Side-chain changes in a nanobody against a DUF6625 family protein

The nanobody covered a mixed surface of strands, loops and a partly acidic helical stretch on its target, a DUF6625 family protein from Pseudomonadaceae. All structures and binding outcomes described here were computed rather than measured.

Target sequence: MFDSRSGSVTGNPSICFVIPYFGSWPFWMPLFLESCRRNPDIDWLLFTDCGTPPDLPHNVRIEHISYVDYCTLVSERLGIDFAPDNAYKLCDIKPALGYIHEDSLQGYDFWAFGDLDVAAAKTE

Starting nanobody: QVQLVETGGGLVQPGGSLRLSCTASGFTFSLYTMTWYRQAPGKQRELVAVINIFGHRTNYTDSVRGRFTISRDNTKNMVYLQMNSLKPEDTAVYYCNVYYSSSWGQGTQVTVSS

A model of the two together, with the target as the first chain:
């Protein structure tokens, strides 16, 4: 575990959102990315089979993975047989995303799960 | 199989500089927080520096802050440690690793001798 006594560089807690999302990007994806760009103290890690949007903010990371391969990853990490037909079933694993992806999240003070329509921002 | 190969160590005078490199294979490097550790003779291995998967968040143990810089190149599966203003107290074997690993490379010896 990263020692929180080392803290974040600027005094704000470091946060990484983890969002598995499959199918096709919603039409508001550019708005979501703009919200991410306006919040450079937050990082977003997306796992997806969608294409890479143009002009991706440097605090947004897209990892391409098929839905089947993602379900395999989940199954291996949780020790279960997770293979739903339907990406809506990904909501069932949201509380476990920090564990599933812990190797990517070391060094952050916090992680969060979220949806593409949630980009709360301190923009002023 | 995870493999970590550290290079760039050597003998250097106090105040000198060295740049360590670590080549990683056998895992998806870009999805792992990477670290440098060091172990001096007769001491426990200690954390030196940490870098996140994006490469823009770093942290350091107090004794090296301001002198050492960790960086990574996800396209080359490499992590680096630039060590400036070296002191005899920095003498150790240096290792790179993922955070919380039990598997270690050979390390690279850094010796700072007056």
């Amino acid at each position: 575990m990263f020692d929180s006594r080392s803290g974040s560089v600027t005094g704000n807690p470091s946060i990484c959102f983890v969002i598995p999302y499959f199918g096709s990007w919603p039409f508001w994806m550019p708005l979501f990315l703009e919200s991410c760009r306006r919040n450079p103290d937050i990082d977003w890690l997306l796992f997806t089979d969608c294409g890479t949007p143009p002009d991706l903010p440097h605090n947004v990371r897209i990892e391409h993975i098929s839905y089947v391969d993602y379900c395999t990853l989940v199954s291996e990490r949780l020790g279960i047989d997770f293979a739903p037909d339907n990406a809506y079933k990904l909501c069932d694993i949201k509380p476990a995303l920090g564990y599933i992806h812990e190797d990517s999240l070391q060094g952050y003070d916090f992680w969060a799960f979220g949806d593409l329509d949630v980009a709360a921002a301190k923009t002023e | 199989q995870v493999q970590l190969v550290e290079t760039g160590g050597g003998l250097v005078q106090p105040g000198g500089s060295l740049r360590l490199s670590c080549t990683a294979s056998g895992f998806t490097f870009s999805l792992y927080t990477m670290t440098w550790y060091r172990q001096a003779p007769g001491k426990q291995r200690e954390l030196v520096a940490v870098i996140n998967i994006f490469g823009h968040r770093t942290n350091y143990t107090d004794s090296v802050r301001g002198r050492f810089t960790i960086s990574r190149d996800n396209t080359k599966n490499m992590v680096y440690l630039q060590m400036n203003s070296l002191k005899p107290e920095d003498t150790a074997v240096y290792y790179c690793n993922v955070y919380y690993s039990s598997s270690w490379g050979q390390g690279t010896q850094v010796t700072v001798s007056s």

Residues are numbered sequentially along each chain, not by an antibody scheme. Every change was made to the running best, initially the starting nanobody.

1. Y32M replaced a CDR1 tyrosine that lay against target Asp103 and hydrogen-bonded to it. Predicted binding was reduced. No reliable pose emerged, but methionine's lack of a hydroxyl and a ring may explain the loss.

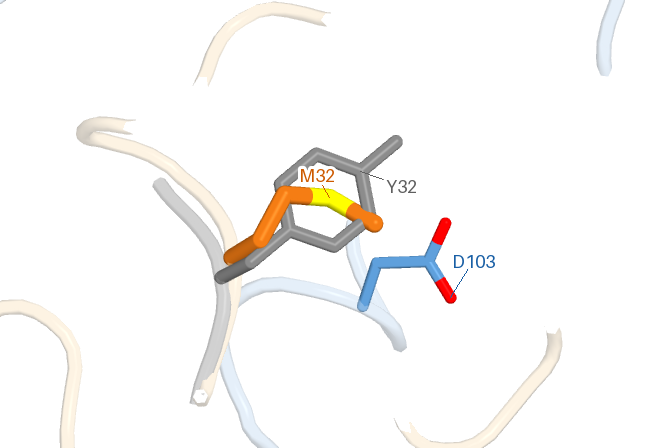
Y32M beside target Asp103, with the old side chain gray, the new one orange and target residues blue. These views use one predicted model apiece and draw its polar contacts as dashes; the text counts only contacts that most of the models share.

2. F54N removed a CDR2 ring that rested on target Asp43, Asn59, Val60 and Arg61. The design ranked far worse and could not be placed with confidence. A small amide probably could not cover the same patch.

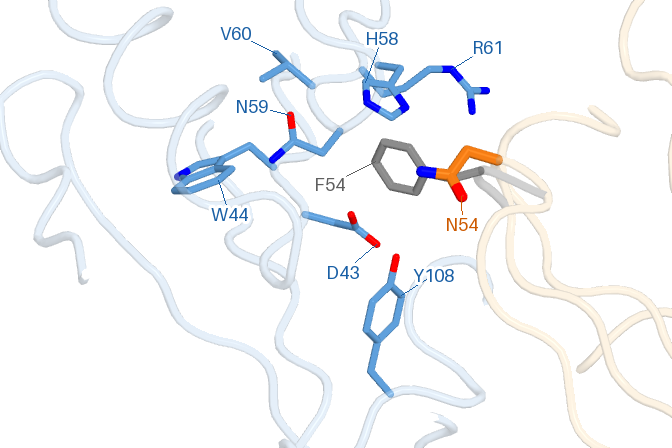
F54N, overlaid on the earlier pose, near target Asp43, Asn59, Val60 and Arg61.

3. N52A shortened a CDR2 asparagine that touched and hydrogen-bonded to target Tyr108. The predicted effect was strongly negative. The pose was uncertain, though losing the amide's hydrogen bond is a plausible cause.

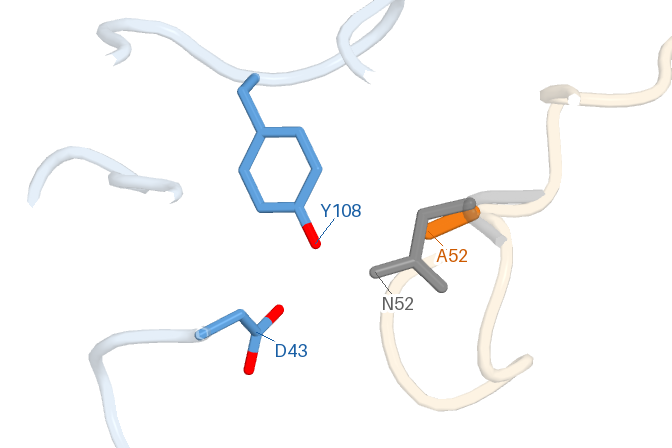
N52A, overlaid on the earlier pose, near target Asp43 and Tyr108.

4. F54N+R57S again removed the ring, along with a CDR2 arginine that contacted target Ser14 and Tyr108, bonded to the Asp41 backbone and formed a salt bridge with Asp43. Predicted binding was greatly reduced, with no dependable pose. F54N alone had fared similarly, leaving the arginine's share unknown.

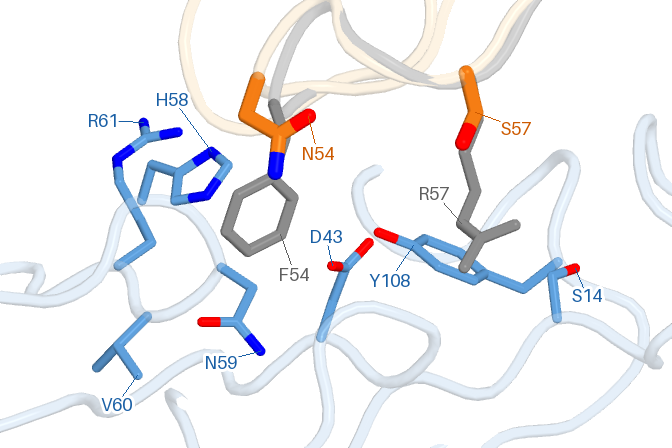
F54N+R57S, overlaid on the earlier pose, near target Ser14, Asp43, Arg61 and Tyr108.

5. Y99L altered a CDR3 tyrosine lying against target Phe2 and Gln106. This design ranked worse. Its geometry was unresolved, but leucine may have been a poor partner for the polar glutamine.

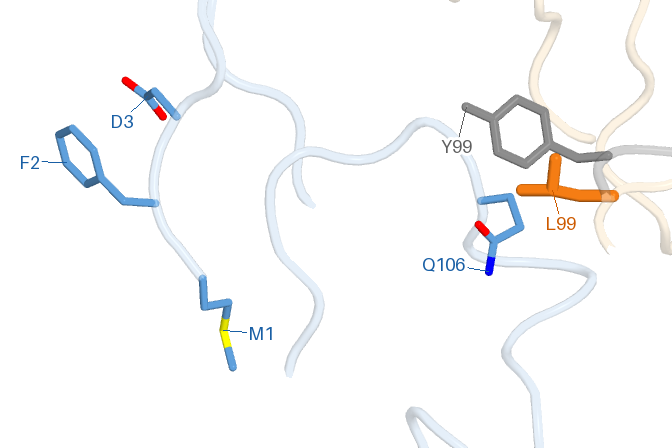
Y99L near target Phe2 and Gln106.

6. Y100R replaced a CDR3 tyrosine that had no persistent contact with the target. The change was predicted to be advantageous and entered the running best. Arginine met target Glu102 in a salt bridge, suggesting that its reach and positive charge put an idle position to use.

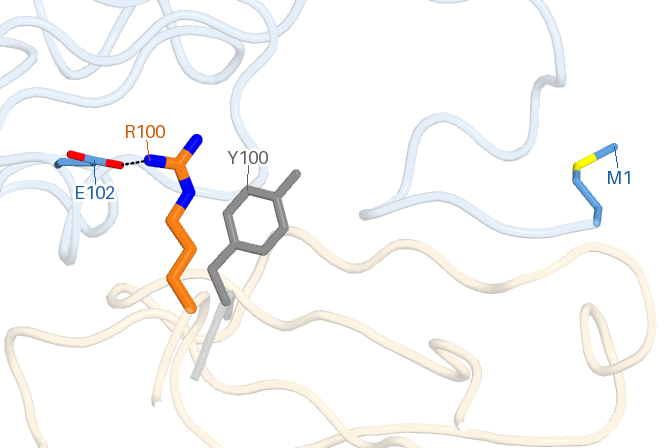
Y100R near target Met1 and Glu102.

7. F54S put serine in place of the ring covering target Asp43 and Asn59 through Arg61. It was predicted to be very damaging. No clear pose was found, and serine was probably too small to replace the ring's packing.

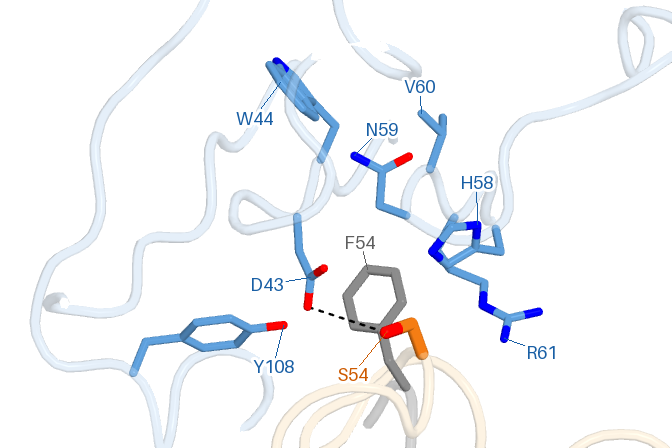
F54S near target Asp43, Asn59, Val60 and Arg61.

8. F54Y added a hydroxyl to the ring on that same target patch. The design ranked far worse. Without a trustworthy pose the cause remained open, but the site may have lacked room or a bonding partner for the hydroxyl.

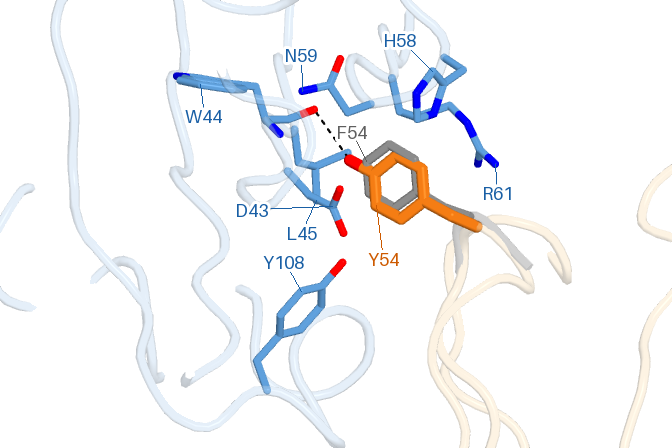
F54Y near target Asp43, Leu45, Asn59 and Arg61.

9. S30R+Y99K changed a CDR1 serine, hydrogen-bonded to target Arg61 through backbone and side chain, and the CDR3 tyrosine now touching only target Gln106. Predicted binding was improved, and both changes were kept. Binder Arg30 retained the backbone bond and formed a salt bridge with target Glu63, while binder Lys99 still touched the glutamine. Hydrogen bonds also appeared from binder Tyr32 to target Asp103 and from the binder's Ile53 backbone to target Arg61. The new charge pair may have helped, but neither change was tested alone.

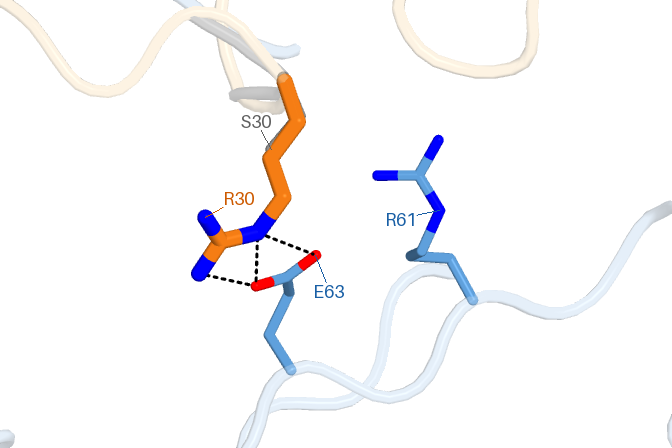
S30R beside target Arg61 and Glu63.

10. L31S+R57N replaced a CDR1 leucine, which touched target Phe47 and Glu63 and bonded through its backbone to Ser104, and the arginine paired with target Asp43. The predicted effect was strongly negative, and no pose was convincing. Lost hydrophobic contact, lost charge or both could have been responsible.

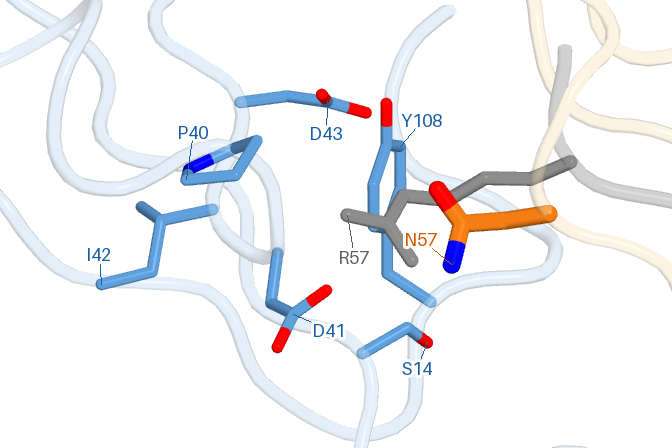
R57N near target Ser14, Asp41, Asp43 and Tyr108.

11. I53R+R100Y changed a CDR2 isoleucine nestled against target Leu45 and Ser104, and reverted the arginine that now paired with target Glu102 and Asp103, close to the like-charged Arg77. The design ranked far worse, with its placement uncertain. It probably both forced charge onto a nonpolar spot and surrendered salt bridges, though these effects could not be separated.

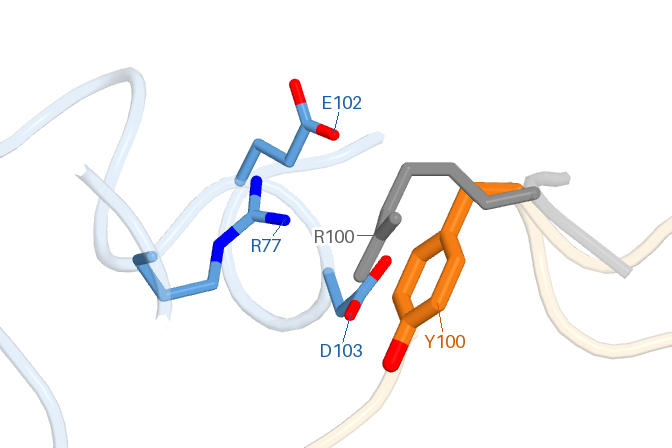
R100Y, overlaid on the earlier pose, near target Arg77, Glu102 and Asp103.

12. I53T changed only the isoleucine against target Leu45 and Ser104. Predicted binding was sharply reduced. Threonine kept the backbone bond to target Arg61 and the Ser104 contact but no longer reached Leu45, suggesting that this hydrophobic contact mattered.

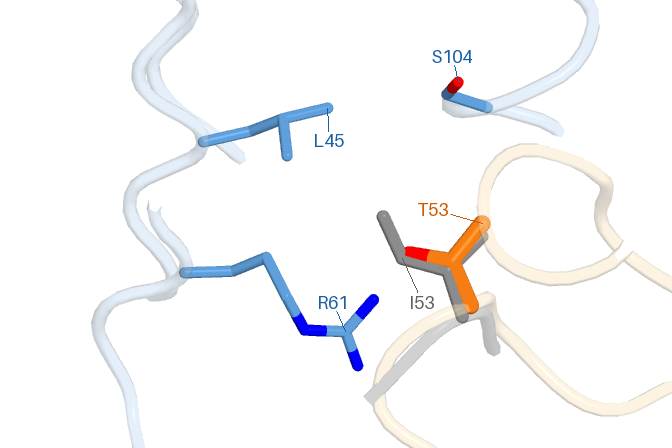
I53T near target Leu45, Arg61 and Ser104.

13. T33V swapped hydroxyl for methyl in a CDR1 threonine that touched target Gln106, hydrogen-bonded to its backbone and shared a backbone bond with Asp103. The predicted effect was positive, making this the running best. Valine lost the bond to Gln106, kept the other contacts and added target Phe2 and Ser104. Binder Asn52 and Arg57 also reached target Phe2, and binder Thr58 gained a backbone bond with target Asp3. A more nonpolar surface may have helped the target's N-terminal segment settle against the nanobody.

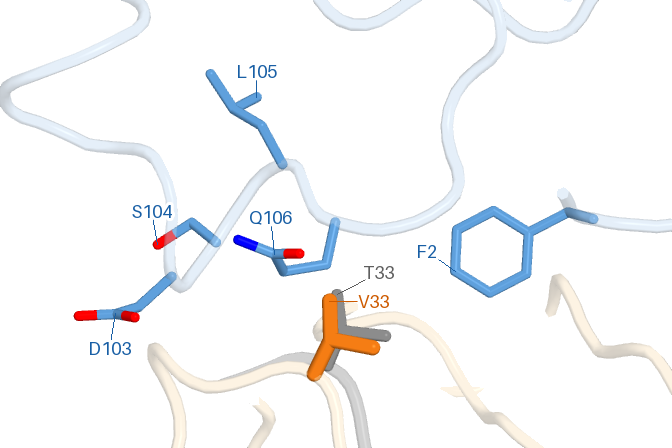
T33V near target Phe2, Asp103, Ser104 and Gln106.

14. I53N introduced an amide where isoleucine met target Leu45 and Ser104. The change was predicted to be highly damaging. No reliable structure resulted, but as with threonine, a polar group seemed ill suited to facing the target's leucine.

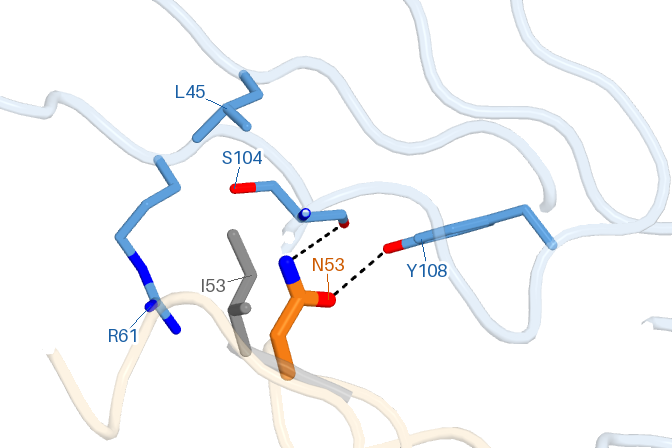
I53N near target Leu45, Arg61 and Ser104.

15. V33I+F54T enlarged the valine touching target Phe2, Ser104 and Gln106, and removed the ring beside target Val60 and Arg61. The design ranked far worse and had no well-defined pose. Given the other changes at binder position 54, ring loss could have sufficed, so V33I could not be judged.

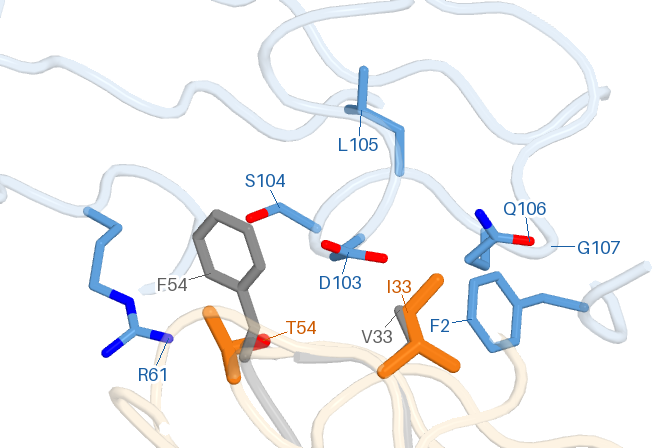
V33I+F54T, overlaid on the earlier pose, near target Phe2, Arg61, Ser104 and Gln106.

16. N52S+R57V shortened two CDR2 residues that both touched target Phe2 and Tyr108. Predicted binding was greatly reduced, and the new contacts could not be established. Losing the hydrogen bond to target Tyr108 or the salt bridge to Asp43 may have contributed.

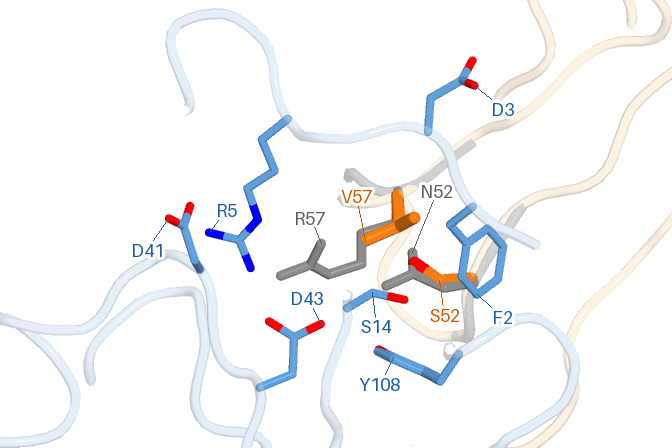
N52S+R57V, overlaid on the earlier pose, near target Phe2, Asp43 and Tyr108.

17. R30G removed the side chain paired with target Glu63. The design ranked worse. Glycine preserved the backbone bond to target Arg61 but lost Glu63. Binder Tyr32 also lost its bond to target Asp103, and binder Val33 its contact with target Ser104. The missing salt bridge and a more flexible CDR1 were both plausible causes.

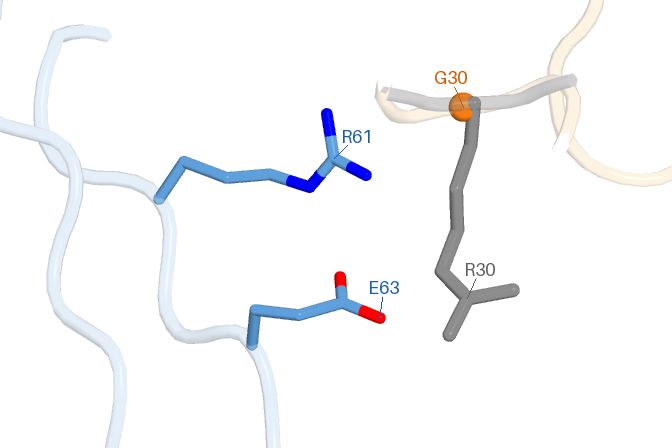
R30G beside target Arg61 and Glu63.

The best overall was design 13, carrying S30R+T33V+Y99K+Y100R. It ranked far better than the starting nanobody, and its interface was modelled with confidence.

Final nanobody: QVQLVETGGGLVQPGGSLRLSCTASGFTFRLYVMTWYRQAPGKQRELVAVINIFGHRTNYTDSVRGRFTISRDNTKNMVYLQMNSLKPEDTAVYYCNVKRSSSWGQGTQVTVSS

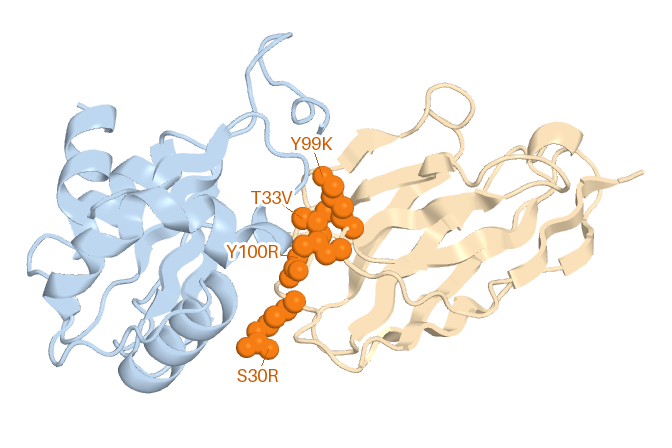
The final complex, with the target pale blue, the binder pale orange and side chains that differ from the start as orange spheres.

The predictions favor a binder that keeps a hydrophobic centre in CDR2, with Ile53 against target Leu45 and Phe54 across target Asp43 and Asn59 through Arg61. Beside these, they favor binder Asn52 bonding to target Tyr108. Binder Arg57 also appears worth keeping opposite target Asp43, although it was never changed alone.

In CDR1, they favor Tyr32 at target Asp103 and a small nonpolar Val33 near target Phe2. Positive side chains suit the acidic spots, with binder Arg30 facing target Glu63 and binder Arg100 facing target Glu102 and Asp103. Binder Lys99 is compatible with this arrangement, though its own contribution is unknown. The predictions argue against glycine at binder position 30, methionine at 32 and leucine at 99, and most strongly against alanine at 52, polar residues at 53, and small polar residues or even tyrosine at 54.